Reshaping a minibinder against truncated SxtDIOX

A phenylalanine near the very end of the target, a truncated SxtDIOX from Nostocales, lay against a cluster of side chains from the strands of a 64-residue minibinder. All structures and binding effects described here were predicted, and none is an experimental finding.

The target sequence: MTTADLILINNWYVVAKVEDCRPGSITTARLLGVKLVLWRSHEQNSPVQVWQDYCPHRGVPLSMGEIADNTLVCPYHGWRYNQAGKCVHIPAHPDMVPPANAQANTYHCQERYGLVWVCLGNPVNDIPSFPEWDDANYHKTYTKSYFIQASTLRRKFR

The starting binder: MILFRFYLPKYGIALIVYKDEKGEYILDEYNFDPDYPSKITRPISEEWAKRVISIFKEVEKLEQ

The two are predicted to dock like this:
């Protein structure tokens, strides 16, 4: 892993609005080439979870699964992962203790300024201040659009 | 007014930091993963803008 890689992964990024991560929701995002699953259990005051969208069992996207109680359930074989990303139940072998290495890749995340912030590595700074958030006259816009043409992107960065 | 551009295809990311006509800082963040190409535009603070510029300028130097 290069020094540039470490600088990139050790920074905080916004990946979603808190309002889009409702209790019981599963959504996706992308950050630095990593596909993310964002989920929040139905339980009151549960924090948003941001994990790699990758089931450690077979690599199936966890985002295609479902939430049961406080666990995220993989769509392939129903392996259930708790709030720490640890597998706690394997339906085919319900009495077995799941392997310790059955662990989803979890990331640091915070909910601040109505936004979901993620650090893929080890954060070296706090989330930047956003004093405009508390300004009643500030229009808080967050827009997402899709590319139409790749050539447009290359021209913007020449 | 564009303040900074960054393009790193290795990570599928690009960004533009600029001021709009009201003088507010804006961040355009591009993800060009072929399965989910997207652009997110959001207002940011001056402190946030300076941090993005500082970090990604350092990455630019290291990737040359």
């Amino acid at each position: 892993m290069t020094t540039a890689d470490l600088i990139l992964i050790n920074n905080w990024y916004v990946v979603a609005k808190v309002e889009d991560c409702r209790p019981g929701s599963i959504t996706t995002a992308r950050l630095l080439g990593v596909k993310l699953v964002l989920w929040r259990s139905h339980e009151q005051n549960s924090p948003v979870q941001v994990w790699q969208d990758y089931c450690p069992h077979r690599g199936v996207p966890l985002s295609m699964g479902e939430i049961a109680d406080n666990t995220l359930v993989c769509p392939y074989h129903g392996w259930r992962y708790n709030q720490a990303g640890k597998c706690v139940h394997i339906p085919a072998h319900p009495d077995m203790v799941p392997p310790a290495n059955a662990q989803a890749n979890t990331y640091h995340c915070q909910e601040r300024y109505g936004l979901v912030w993620v650090c893929l590595g080890n954060p070296v700074n706090d989330i930047p201040s956003f004093p405009e958030w508390d300004d009643a006259n500030y229009h808080k816009t967050y827009t997402k659009s899709y590319f139409i043409q790749a050539s447009t992107l290359r021209r913007k960065f020449r | 007014m564009i303040l900074f551009r960054f393009y790193l295809p290795k990570y599928g990311i690009a960004l533009i930091v600029y001021k709009d006509e009201k003088g507010e800082y804006i961040l355009d963040e591009y993800n060009f993963d072929p399965d989910y190409p997207s652009k997110i535009t959001r207002p940011i603070s001056e402190e946030w803008a300076k941090r993005v510029i500082s970090i990604f300028k350092e990455v630019e130097k290291l990737e040359q």

That phenylalanine, Phe157, met the binder's Arg5, Tyr7, Ala14, Ile16 and Tyr30. The binder's fourth strand ran alongside target residues 141 to 147, while its helix reached from the target's Phe130 to Thr3. This binder was the first working design, and each mutant was built from the working design of the moment.

With E29D, E47W and R51G, predicted binding came out far weaker than for the working design. The binder's helix residues Glu47 and Arg51 had hydrogen-bonded to the target's Ser129 and Asp126, respectively. Losing those bonds, or loosening the helix with glycine, may have hurt, but the mutant could not be placed reliably on the target.

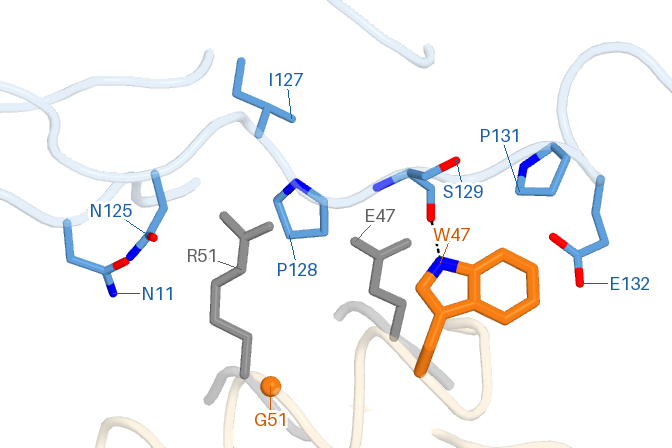
E47W and R51G, with old side chains in gray, new ones in orange, and target residues including Pro128 and Ser129 in blue. Each close-up shows one of several predicted models, with close polar atoms joined by dashes; some don't hold up in repeat predictions, and the text doesn't count them.

A14P, F32H and E58A appeared highly detrimental to modelled binding. The binder's Ala14 and Phe32 had rested on the target's hydrophobic Phe157 and Leu153. No trustworthy complex emerged, perhaps because proline disrupted the second strand or histidine was too polar for this patch.

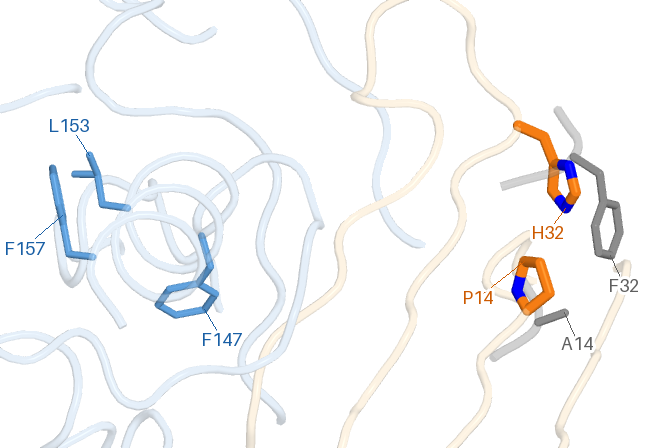
F32H and A14P beside the target's Phe147, Leu153 and Phe157.

A14W, P37W and P43V, compared with the working design, produced far looser predicted binding. The binder's compact Ala14 and Pro37 had fitted against the target's Phe157 and Phe147. Tryptophan might have crowded either spot, although the new arrangement was too uncertain to tell.

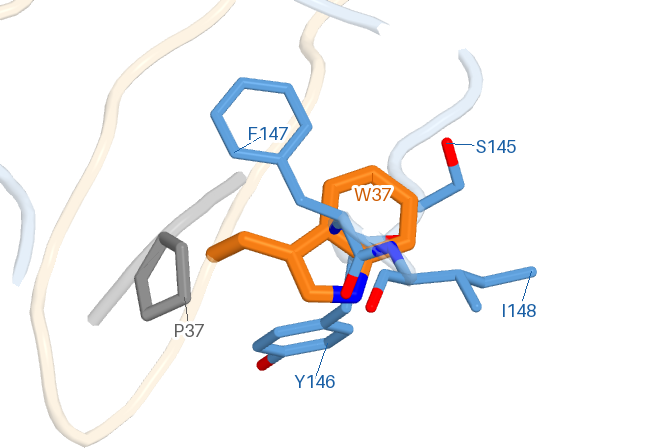
P37W laid onto the earlier pose, near the target's Tyr146, Phe147 and Ile148.

With Y7V, W48D and F56W, computed binding came out much weaker. Trp48 on the binder's helix had nestled among the target's Val14, Trp117, Pro128 and Phe130. A small, charged aspartate would suit that nonpolar pocket poorly, a plausible reason why no convincing fit was found.

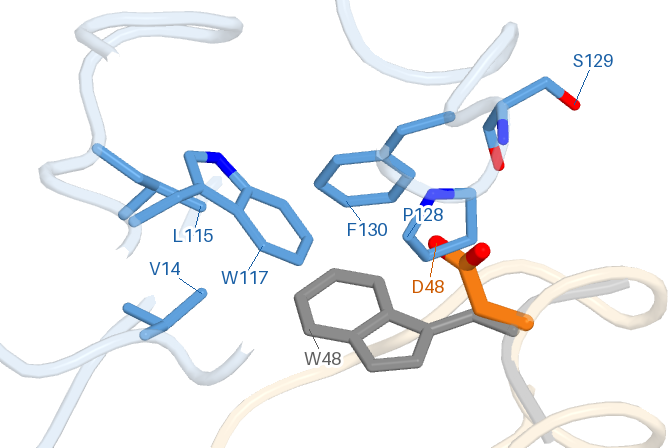
W48D overlaid on the earlier pose, among the target's Val14, Trp117, Pro128 and Phe130.

A14M, K39W and P43V appeared detrimental to predicted binding. Met14 still touched the target's Phe157, but the binder shifted. On its fourth strand, position 39 traded a backbone hydrogen bond to the target's Ser145 and contact with Phe147 for contact with Ile148, while position 43 lost the target's Thr141.

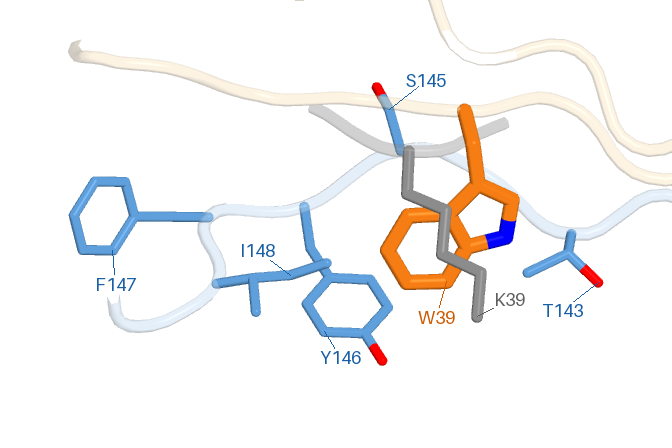
K39W beside the target's Ser145, Phe147 and Ile148.

D33K, S45F and F56V in the binder produced much looser modelled binding than the working design. Asp33 had formed a salt bridge with the target's Arg30, which lysine would be expected to repel. The binder also gave up Ser45's hydroxyl, bonded to the target's Ser129 backbone, and Phe56's ring. The new contacts could not be established.

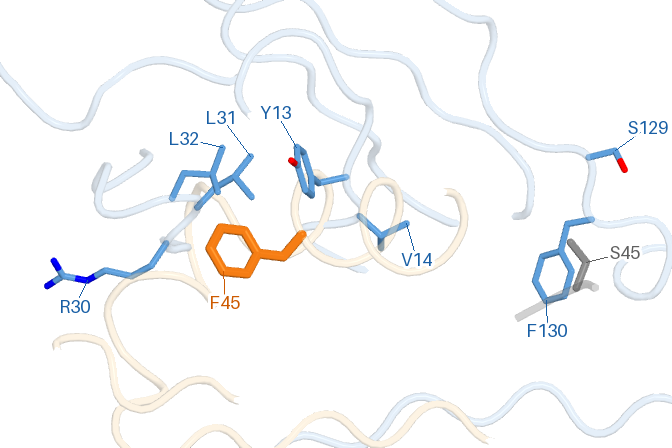
S45F superimposed on the earlier pose, with the target's Ser129 and Phe130.

With R5K, Y7R and Y30F, predicted binding came out about equal to the working design. All the new strand residues still reached the target's Phe157, and Lys5 kept the hydrogen bond to the target's Lys156 backbone. Long charged side chains could apparently cover a ring with their hydrocarbon stems.

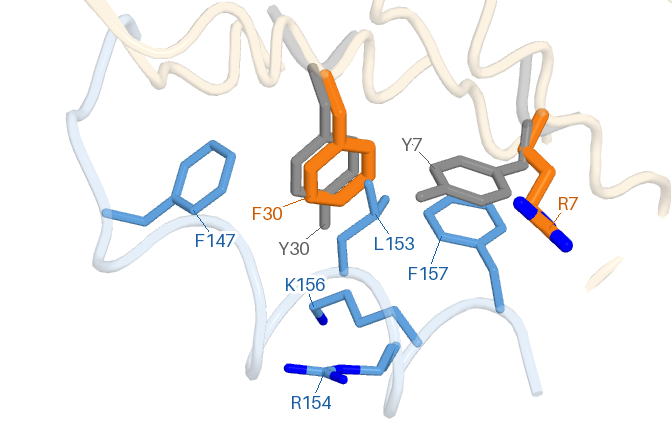
Y30F and Y7R near the target's Leu153, Lys156 and Phe157.

Y11F, R42F and R51Q appeared beneficial to computed binding, and this mutant became the working design. In a binder loop, Phe11 lost the hydrogen bond to the target's Asp5 but stayed against Leu8 and Leu32. On the fourth strand, Phe42 kept the target's Val14 and exchanged Tyr142 for Leu115. The binder's Gln51 only grazed the target. A better hydrophobic match may have outweighed the lost bonds, though no substitution was tested alone.

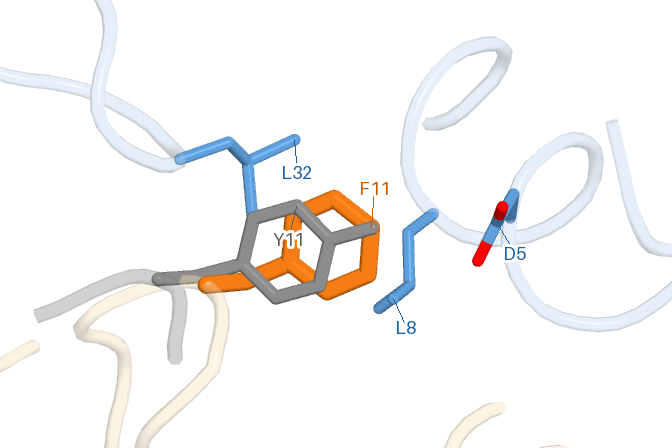
Y11F with the target's Asp5, Leu8 and Leu32.

E29G, F42I and Q51N produced far looser predicted binding than the new working design. The binder's Glu29 had come to lie against the target's Tyr13 and bond to the Val14 backbone, whereas glycine made no lasting contact. Ile42 kept its hydrophobic neighbors, so suspicion fell mainly on glycine, which can also destabilize a strand.

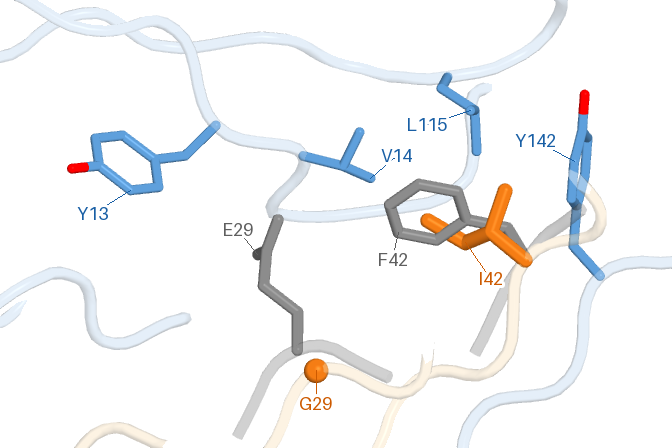
F42I and E29G near the target's Tyr13, Val14, Leu115 and Tyr142.

With E29R, P37E and F56H, modelled binding came out about the same. The binder's Glu37 formed a salt bridge with the target's Arg154, and His56 hydrogen-bonded to the target's Tyr13. Lost hydrophobic contacts at binder positions 40, 42 and 56 may have offset these gains, and the substitutions were not kept.

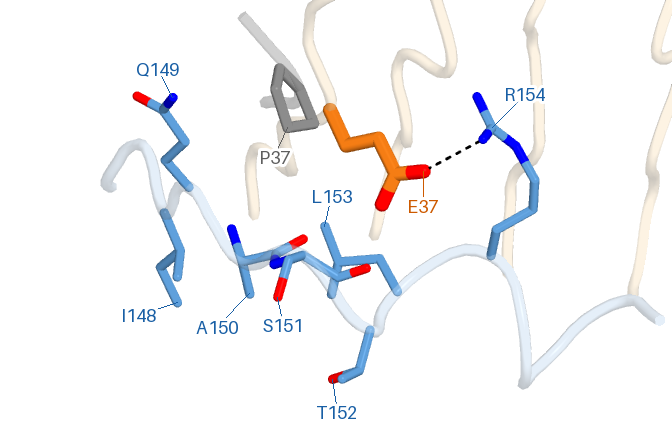
P37E beside the target's Gln149, Ala150 and Arg154.

I13P, F56V and L62Q appeared severely detrimental to predicted binding. The binder's Ile13 had touched the target's Tyr13 and Leu32, while helix residues Phe56 and Leu62 had covered the target's first helix. No dependable complex remained, possibly because proline broke a strand while the helix lost hydrophobic surface.

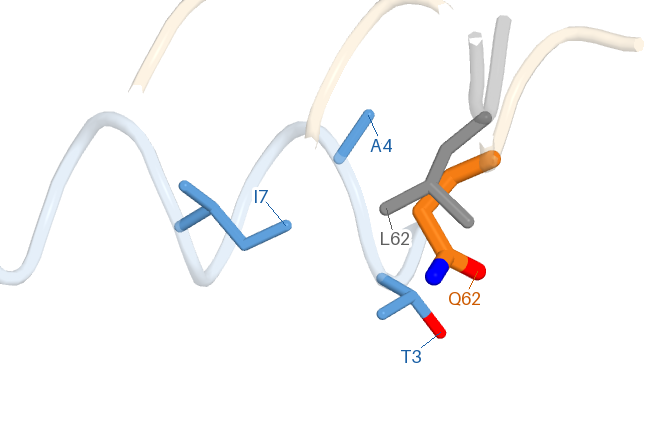
L62Q near the target's Thr3, Ala4 and Ile7.

P37E, P43F and F56H, compared with the working design, produced tighter predicted binding and were carried forward. The binder's Glu37 kept proline's contacts, added the target's Leu153, and hydrogen-bonded to the backbone of Gln149 and Ala150. A target helix began there, and exposed amides at helix starts generally welcome a carboxylate. His56 again bonded to the target's Tyr13, while Phe43 made little contact. Since P37E and F56H had brought no gain alongside E29R, any benefit from them seemed to depend on context.

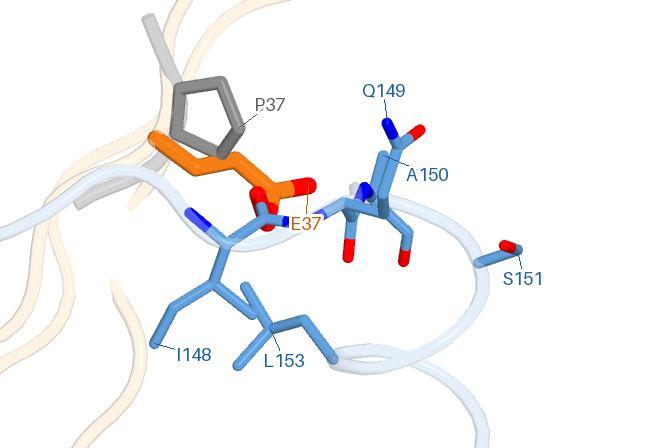
P37E with the target's Ile148, Gln149, Ala150 and Leu153.

With K10R, E29Q and K39E, computed binding came out level with the working design. Arg10 preserved a salt bridge to the target's Asp5, and Glu39 removed a positive charge from beside the target's Lys156. The binder's Asn31 lost its hydrogen bonds, perhaps cancelling that relief.

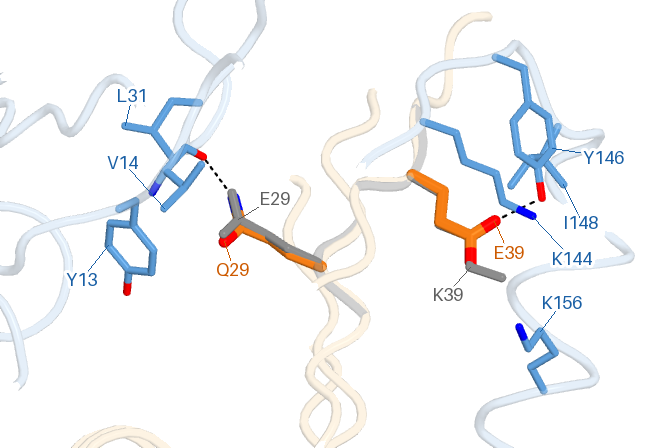
K39E and E29Q with the target's Val14, Tyr146 and Lys156.

F6L, E37D and F42M appeared inconsequential for predicted binding. Met42 still met the target's Val14, but Leu6 lost the target's Leu8, and the binder's shorter Asp37 made none of glutamate's hydrogen bonds. The contacts did not explain why these losses cost so little.

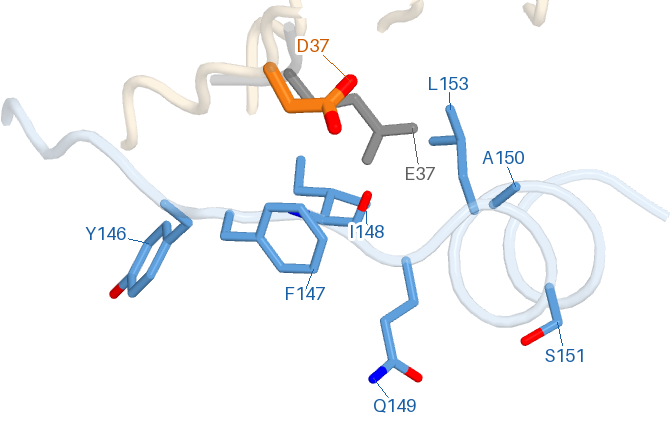
E37D near the target's Tyr146, Gln149 and Ala150.

E24Y, E37L and H56G in the binder produced far looser modelled binding than the working design. The binder moved, and none of the new residues held a stable contact. Position 24 had made none before either, so the likelier causes were the lost bonds at 37 and 56 or a helix weakened by glycine.

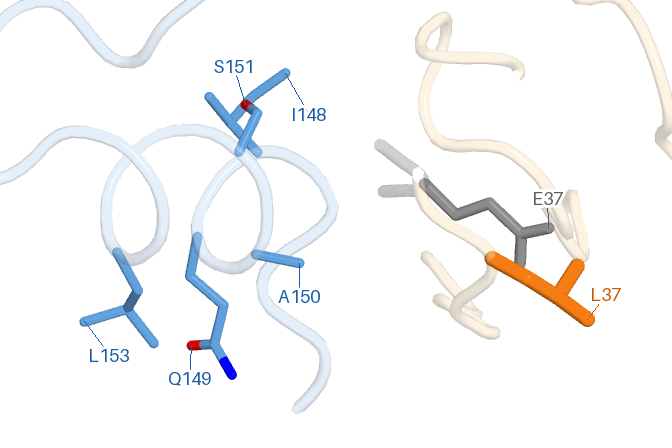
E37L beside the target's Ile148, Gln149 and Ala150.

With F32W, E37L and S45A, predicted binding came out far weaker. The binder's Glu37 and Ser45 had bonded to target backbone, which leucine and alanine side chains cannot do, and tryptophan may have been too large beside the target's Leu153. There was no reliable structure to separate these possibilities.

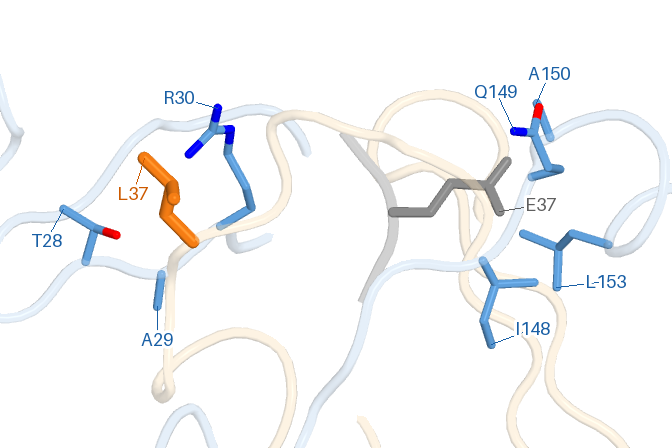
E37L placed on the earlier pose, near the target's Gln149, Ala150 and Leu153.

K10R, Y36F and F42Y appeared to make little difference to computed binding. Arg10 kept the salt bridge with the target's Asp5, Phe36 stayed on the target's Arg30, and Tyr42 lay against the target's Val14 and Leu115. Preserving charge and aromatic character was apparently enough.

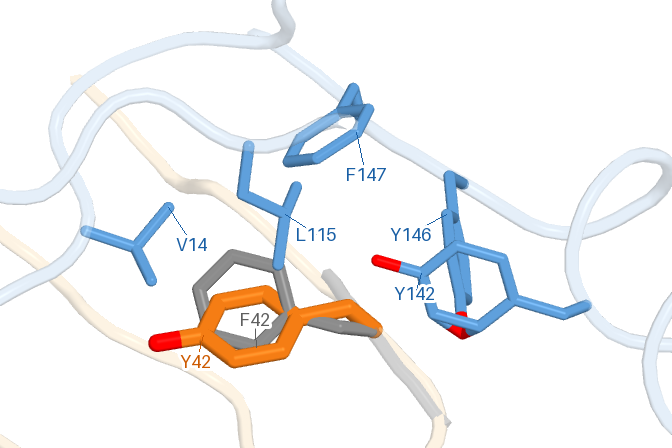
F42Y among the target's Val14, Leu115 and Tyr142.

N31F, F43P and H56F produced predicted binding equivalent to the working design. The binder's Phe31 replaced hydrogen bonds with packing against the target's Tyr13, Arg30 and Leu31, and the restored Phe56 regained the target's Leu8. Neither Phe43 nor His56 seemed essential to the binder, at least with Phe31 present.

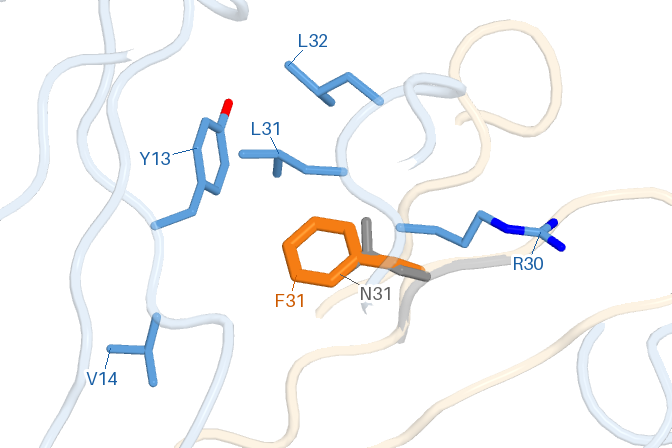
N31F beside the target's Tyr13, Arg30 and Leu31.

The best design overall carried Y11F, R42F and R51Q together with P37E, P43F and F56H. It was predicted to bind far better than the starting binder, with a confidently modelled interface.

Its sequence: MILFRFYLPKFGIALIVYKDEKGEYILDEYNFDPDYESKITFFISEEWAKQVISIHKEVEKLEQ

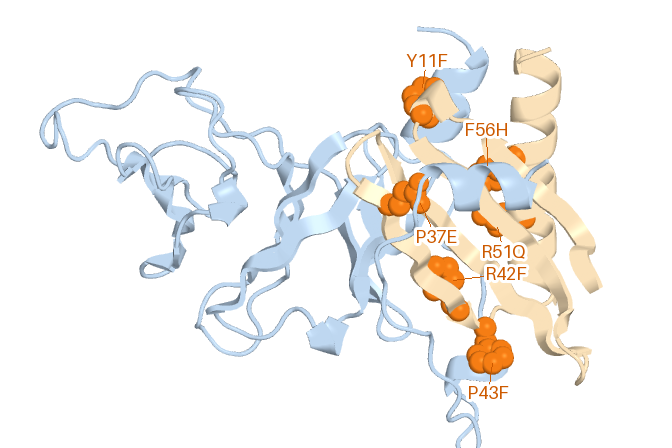
The final complex, with the target in pale blue, the binder in pale orange, and side chains that differ from the start as orange spheres.

The predictions favored a binder that covered this target's hydrophobic patches. The binder's Ala14, Ile16, Tyr30 and Phe32 covered the target's Leu153 and Phe157, its Trp48 filled the pocket by the target's Trp117 and Phe130, and its Phe11 and Ile13 met the target's Leu32. Binder position 42 accepted phenylalanine, tyrosine or methionine against the target's Val14, and position 56 accepted histidine or phenylalanine against the target's Tyr13.

Among the binder's polar residues, the favored design placed Glu37 at the start of a target helix, although aspartate was tolerated, and kept Asp33 opposite the target's Arg30 and Ser45 on the target's Ser129 backbone. Because substitutions always came in groups, the warnings remained inferences. The predictions disfavored mutants with proline in the second strand, glycine at 29, 51 or 56, bulk at 14, leucine or tryptophan at 37, valine at 56, a reversed charge at 33, or aspartate in place of Trp48.